# Designing a minibinder against a Deinococcus DUF1990 protein

One isoleucine stands out at this site. It sits on a strand of the target, a DUF1990 domain-containing protein from Deinococcus, where a 63-residue minibinder gripped it by both backbone and side chain. The structures and outcomes that follow all came from prediction, and nothing was measured at the bench.

Target: MKRATTLLITAVTLSALSAVSAQGGAQVPAPGSWPDQAARALLAAPLKPTGFTLPDPGDRPRKVRVQLPKGLEASRNANGSVGREAWVRSGDNGPDLGIQLKLGLWSNAGMTMVIGGSSVTKRDGAFTVRTTTYRNGDIGLEVSRPAGKAFDGVLVCSATVNGWGVSPSLLAKTSALALKICKSFELAPR

Starting binder: MDWRAELRAYPDEPPVLLELNIFKRTPDGLRQRTLTGEVESIDEEAFRRLKEAVERRLERIFG

Backbone model:
């Protein structure tokens, strides 16, 4: 029913906006301050293979691995329980890089729509790469590849790169690192 | 501007989960609000219309 869909949209929108609408804008951090320093630290860390298990769409456990900057770990815990995705964050108080890893039926690129930004999707070999430039300065990446013969589905890596207060050259390098990390997400040998 | 959002649908398994993530920079850091809902089904056109409606409202509220 079109009315029910419209009412749902209105209720979700009004509820969300009431909760967030009173917050004021933040000052952009000075050049060379903590966001640039965090980006430099992230870029300086060597990449290290990290392995763990994720459920495929049929709930079968699959071994995966990803190259992560040394010191970062993948966690499946959310709100005290183990979820279907793994999460990686750099830093506690303002992550410069946030990553979500999962095994799905198909890429989420066609069913994710950004607001406050624009996206370009392109093929890069076996990968589908959606790059989002947000007006707030952040960069989003959504990278997927087929699981091949392992299962009917895809591997998906979604990354957000902090652009708030980060110099353009460091943002570009951190975005390239995020892409490299996402492309390294793969099924591991049994 | 100091905000962004993303709207996701998870059509892999019914019912279709809808997820709206709103991100705003505040003096205390990046704040996130997540809203969820479910629908029996959603096609690409309906999803795009939903995104456009949400975007219009967020623009009105945040500018």

That isoleucine was I115. The binder's first strand paired with the target's M111, M113 and I115, while its helix covered their side chains and reached the target's N-terminal helix. Throughout, edited positions are the binder's, and the residues they touch are the target's.

## 1. Positions 47 and 62

The first candidate changed F to Y at position 47 and F to I at position 62, both in the helix. F47 had rested on M111, T112 and M113, and F62 on V20. It scored level with the starting design, which stayed. Y47 hydrogen-bonded to the M111 backbone but left T112, and I62 still met V20, apparently an even trade.

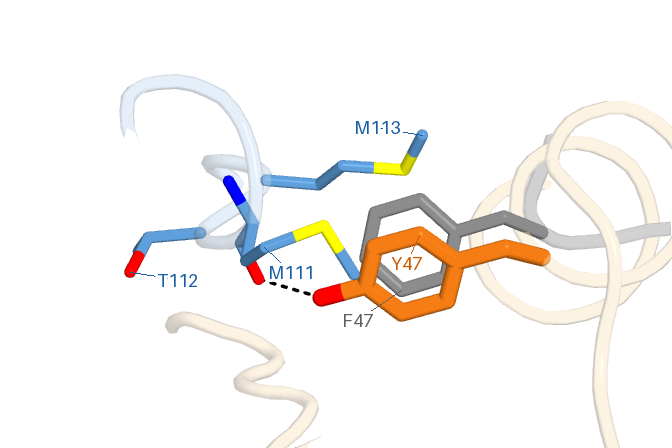
F to Y at position 47 beside M111, T112 and M113, with the old side chain gray, the new one orange and target residues blue. Dashes in these pictures mark polar contacts in a single prediction; a bond that most other predictions lack is treated as absent in the text.

## 2. Positions 8 and 24

Next came R to A at position 8, which had grazed M111 and T112, and K to N at position 24, which had leaned on V20. The candidate scored far below the start. With no reliable placement of the binder, neither shortened side chain could be singled out.

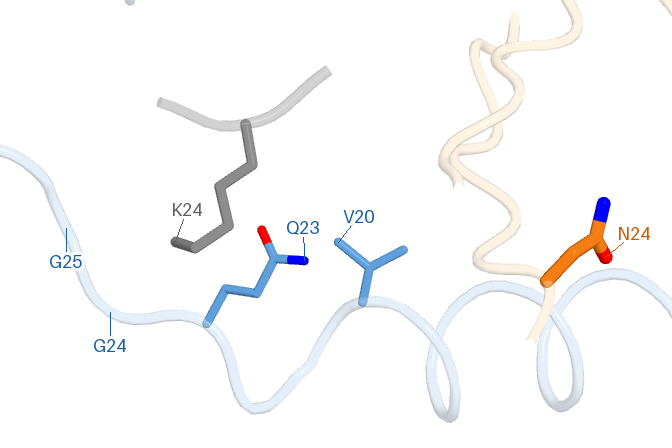
K to N at position 24, overlaid on the earlier pose near V20 and Q23.

## 3. Positions 7, 25 and 62

This candidate combined L to R at position 7, R to E at position 25 and F to S at position 62. L7 had paired with the M113 backbone, R25 had engaged D138, N162 and W164, and F62 had covered V20. The edits were expected to reduce affinity sharply. The binding mode became uncertain, plausibly in part because an acid replaced the salt-bridge partner of D138.

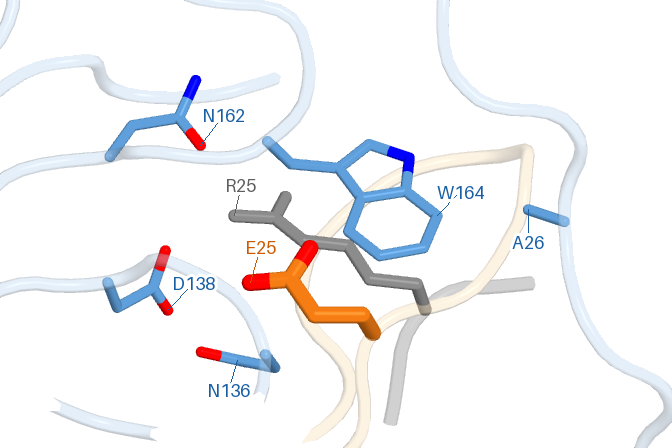
R to E at position 25, overlaid on the earlier pose near D138, N162 and W164.

## 4. Positions 8, 18 and 47

Here the edits were R to Q at position 8, L to F at position 18 and F to G at position 47. R8 had skimmed M111 and T112, L18 had skimmed L8, and F47 had covered M111 through M113. The score hardly moved, so the start remained. The binder settled differently, with Q8 hydrogen-bonding to K102 and F18 meeting I9, perhaps offsetting the lost ring.

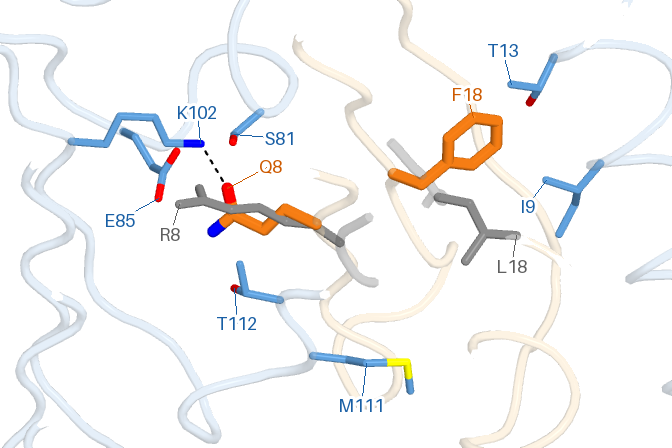
R to Q at position 8 and L to F at position 18, with I9, K102, M111 and T112.

## 5. Positions 8 and 12

The edits were R to K at position 8, lightly touching M111 and T112, and D to E at loop position 12, lightly touching L105. This candidate scored above the start and became the best design so far. K8 lay against T112 and E12 reached N108. Both kept their charge, suggesting a better fit from either or both.

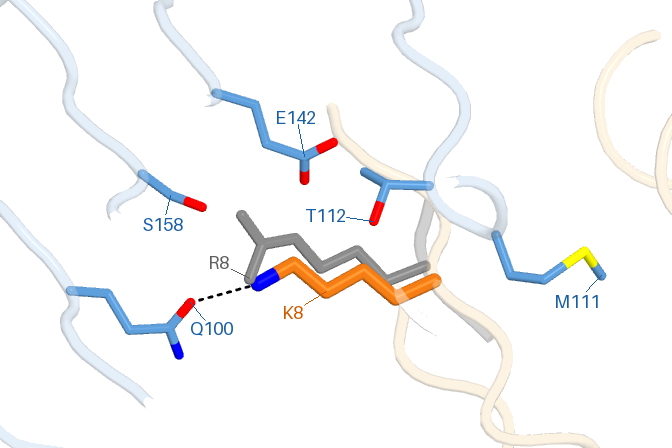
R to K at position 8, with M111, T112 and E142.

## 6. Positions 6, 8 and 12

Then came E to Q at position 6, K to E at position 8 and E to R at position 12. The old residues had brushed M113 and Y134, lain against T112, and met N108, respectively. The result scored far below the best design so far. No dependable complex emerged. E8 might have repelled the target's nearby E142, but all these edits altered charge.

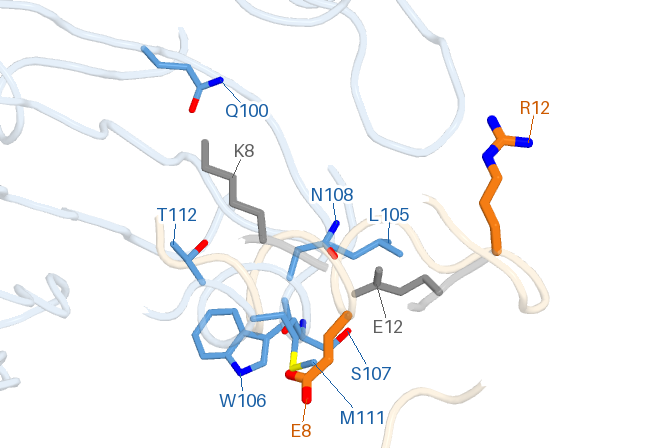
E to R at position 12 and K to E at position 8, overlaid on the earlier pose near N108 and T112.

## 7. Positions 5 and 39

This candidate carried A to D at position 5, which had paired with and nestled against I115, and V to I at position 39, which had grazed A4. A large drop in affinity was expected. The binder could not be placed with confidence. Burying a charge against I115 seemed the likelier cause.

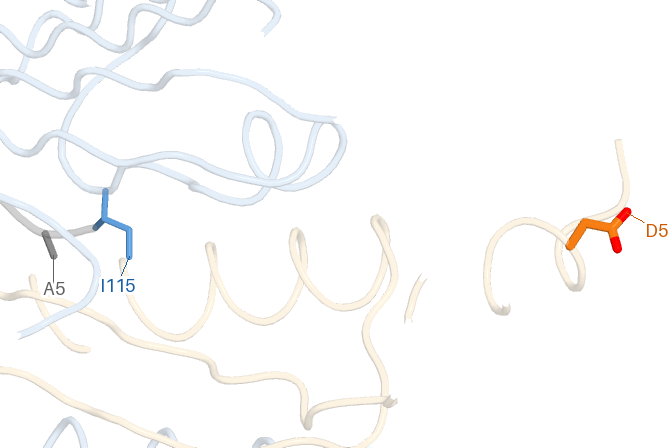
A to D at position 5, overlaid on the earlier pose beside I115.

## 8. Positions 4, 23 and 27

The edits were R to K at position 4, F to Y at position 23 and P to E at position 27. R4 had touched Y134 and N136 and salt-bridged D138, F23 had lacked a lasting contact, and P27 had rested on A26. Together they were expected to enhance affinity greatly, and all were carried forward.

K4 kept the salt bridge and added a hydrogen bond to T160. Y23 just reached Q100, and E27 only brushed A26. The binder's K8 also gained a salt bridge to E142. Better-seated lysines may explain the gain, though no edit was tested alone.

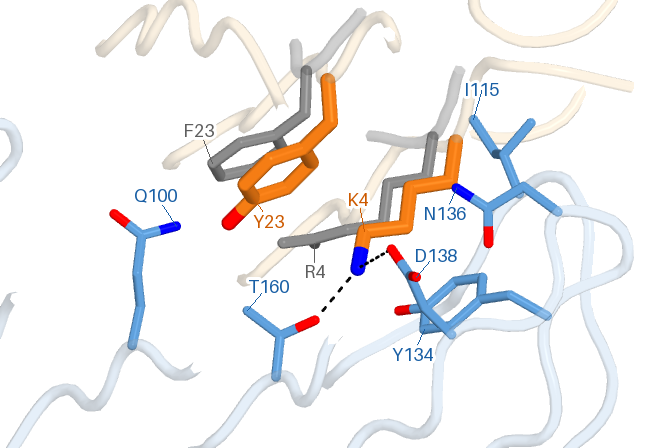
R to K at position 4 and F to Y at position 23, with Q100, Y134, D138 and T160.

## 9. Positions 2 and 4

Next were D to N at position 2, against W164, and K to Y at position 4, the partner of D138 and T160. The candidate scored below the best design so far. N2 stayed on W164, while Y4 hydrogen-bonded to D138 and lost T160. A neutral hydroxyl was probably a poorer match for that acid.

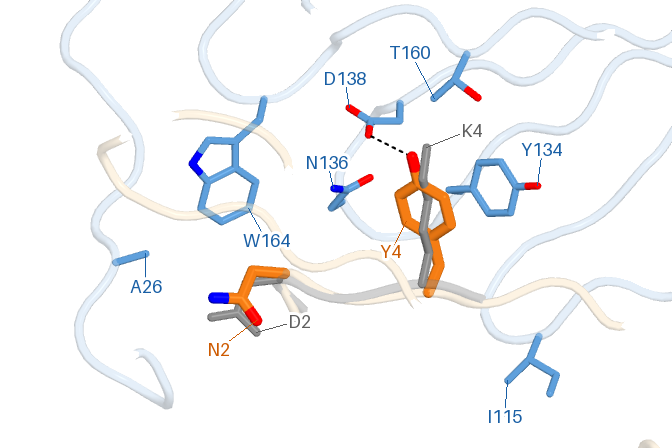
K to Y at position 4 and D to N at position 2, with D138, T160 and W164.

## 10. Positions 25, 51 and 61

This candidate made R to D at position 25, K to E at position 51 and I to T at position 61. R25 had bridged to D138, K51 had covered M113 and I115, and I61 had touched T13 and A16. It scored far below the best design so far. E51 kept its neighbors and T61 moved to L17. D25 hydrogen-bonded to N136 but sat near D138, likely turning attraction into repulsion.

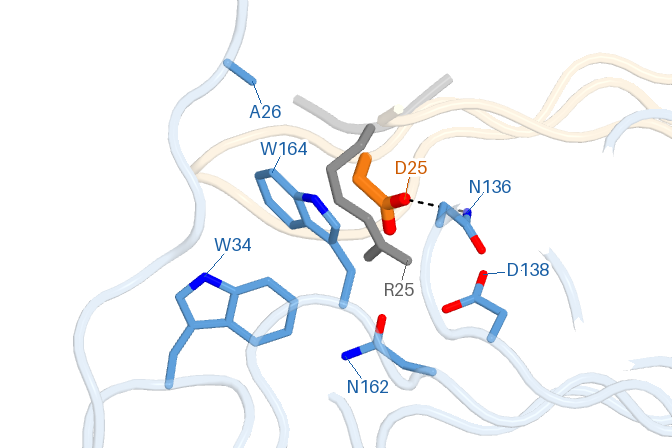
R to D at position 25, with N136, D138, N162 and W164.

## 11. Positions 3 and 23

Here W to Y at position 3, on I115, accompanied Y to F at position 23, at the edge of Q100. The pair was expected to reduce affinity substantially. Y3 still touched I115, F23 lost Q100, and the binder moved. The smaller ring or the missing hydroxyl may have unsettled it.

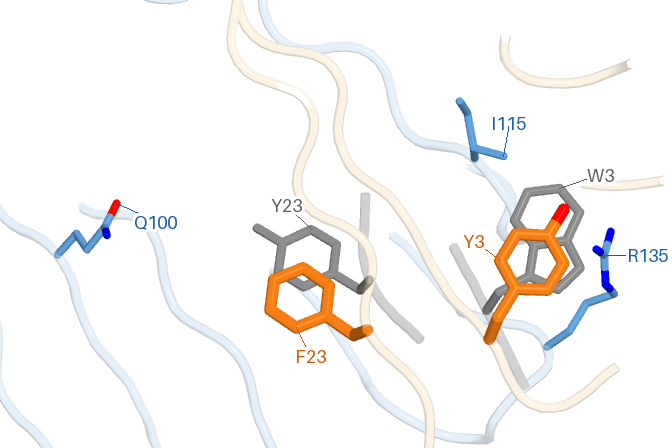
W to Y at position 3 and Y to F at position 23, with Q100 and I115.

## 12. Positions 19, 47 and 61

The edits were E to T at position 19, F to I at position 47 and I to V at position 61. E19 had salt-bridged K102 despite nearby E85, F47 had spanned M111 through M113, and I61 had met T13 and A16. The score fell far below the best design so far. T19 lost the bridge, I47 lost T112 and V61 lost T13. Since an earlier candidate had tolerated glycine at 47, the other losses may have mattered more.

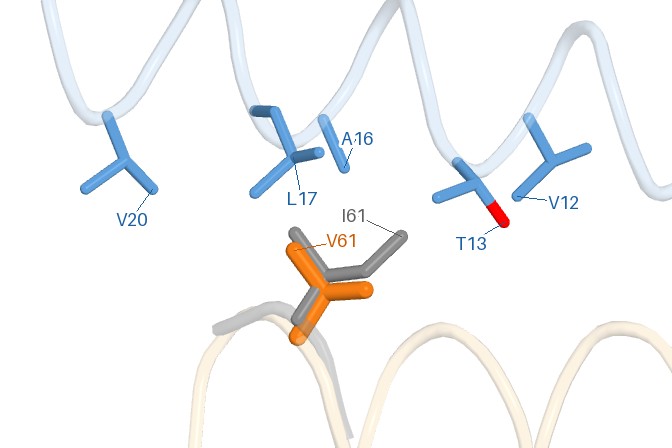
I to V at position 61, with T13 and A16.

## 13. Positions 10 and 48

This candidate changed Y to L at position 10 and R to W at position 48. Y10 had hydrogen-bonded to E85 and K102 and leaned on W106, while R48 had touched M113. Affinity was expected to fall steeply. W48 kept M113, but L10 retained only W106, and the binder's K8 and E19 lost their salt bridges. The tyrosine hydroxyl had probably helped anchor this polar patch.

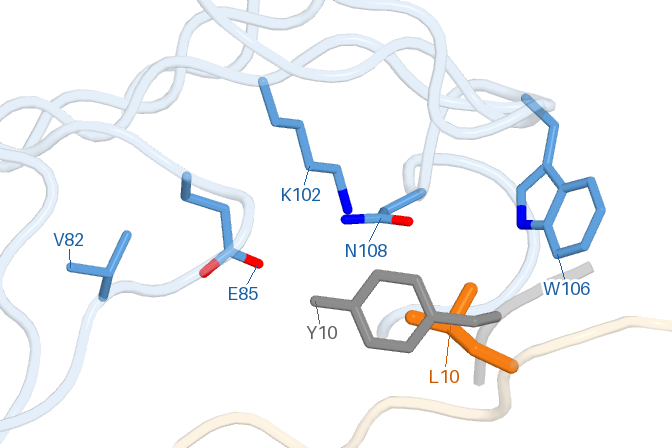
Y to L at position 10, with E85, K102 and W106.

## 14. Positions 1, 9 and 33

Then came M to L at position 1, A to G at position 9 and R to Q at position 33. The old residues had touched G116 and R135, M111, and S15, respectively. The candidate scored far below the best design so far. Q33 kept S15, but L1 made only glancing contacts, and G9 kept just its backbone bond to M111. Both ends of the paired strand may have loosened.

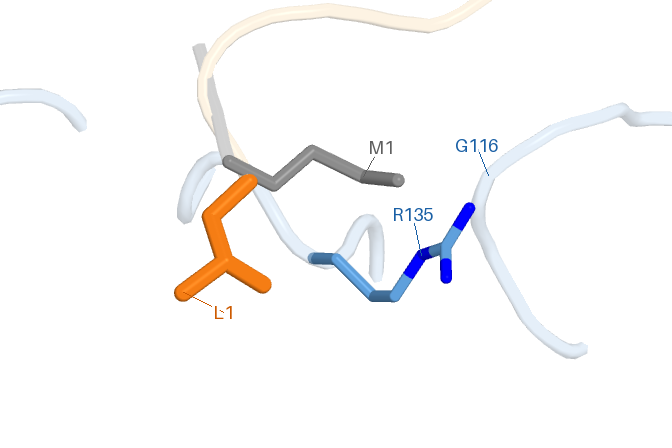
M to L at position 1, with G116 and R135.

## 15. Positions 5 and 36

The edits were A to M at position 5, against I115, and T to F at position 36, which had no regular partner. They were expected to reduce affinity greatly. Yet M5 preserved the I115 pairing and F36 gained N79 and G80, so the contacts left the drop unexplained.

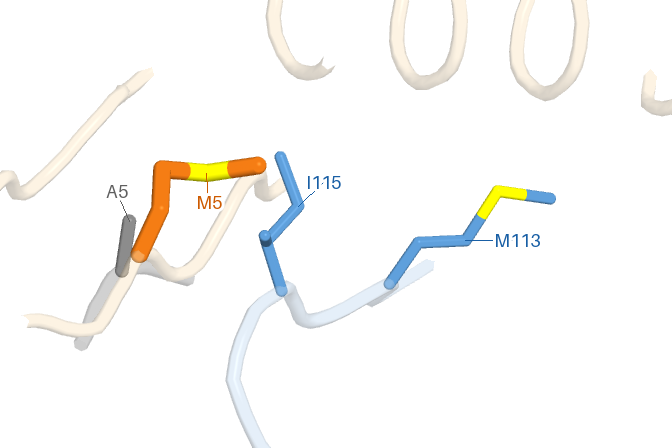
A to M at position 5, with M113 and I115.

## 16. Positions 4, 23 and 51

This candidate joined K to Q at position 4, Y to F at position 23 and K to R at position 51. K4 had bonded to D138 and T160, Y23 had grazed Q100, and K51 had covered M113 and I115. It scored far below the best design so far. R51 kept its contacts, F23 lost Q100, and Q4 traded both bonds for one to N136. Lost charge probably hurt, though F23 had also appeared in another steep drop.

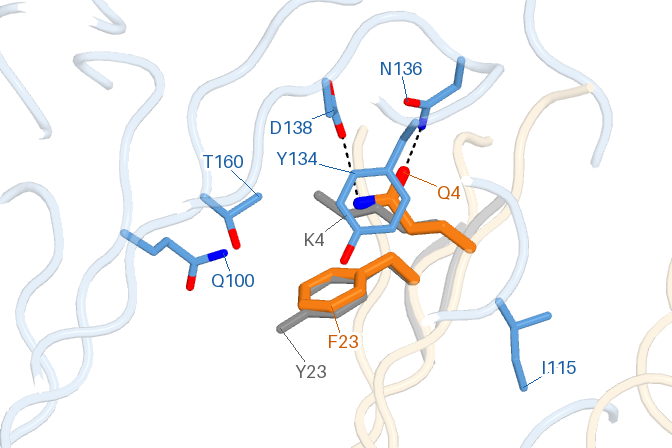
K to Q at position 4 and Y to F at position 23, with Q100, N136, D138 and T160.

## What the target wants

Candidate 8 was the best overall, scoring far above the start with a confidently predicted interface. It carried K4, K8, E12, Y23 and E27.

Final binder: MDWKAELKAYPEEPPVLLELNIYKRTEDGLRQRTLTGEVESIDEEAFRRLKEAVERRLERIFG

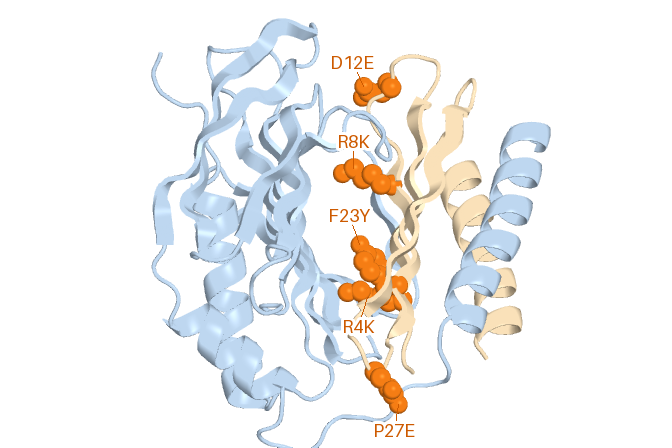
The final complex, with the target pale blue, the binder pale orange and side chains that differ from the start as orange spheres.

The predictions favored a binder strand whose positions 5, 7 and 9 paired with the target's I115, M113 and M111, with alanine at 5 and 9 and tryptophan at 3. Nonpolar side chains at binder positions 35, 50, 58, 61 and 62 covered the target's N-terminal helix, while position 47 appeared more forgiving.

Around that core, they favored matched charges: the binder's K4 and R25 for the target's D138, K8 for E142, and E19 for K102. Tyrosine suited binder position 10, facing the target's E85, K102 and W106, and possibly position 23. Although the edits always came in groups, the predictions argued against acids at binder positions 8 and 25, a neutral residue at 4, charge or bulk at 5, and losing the hydroxyl at 10.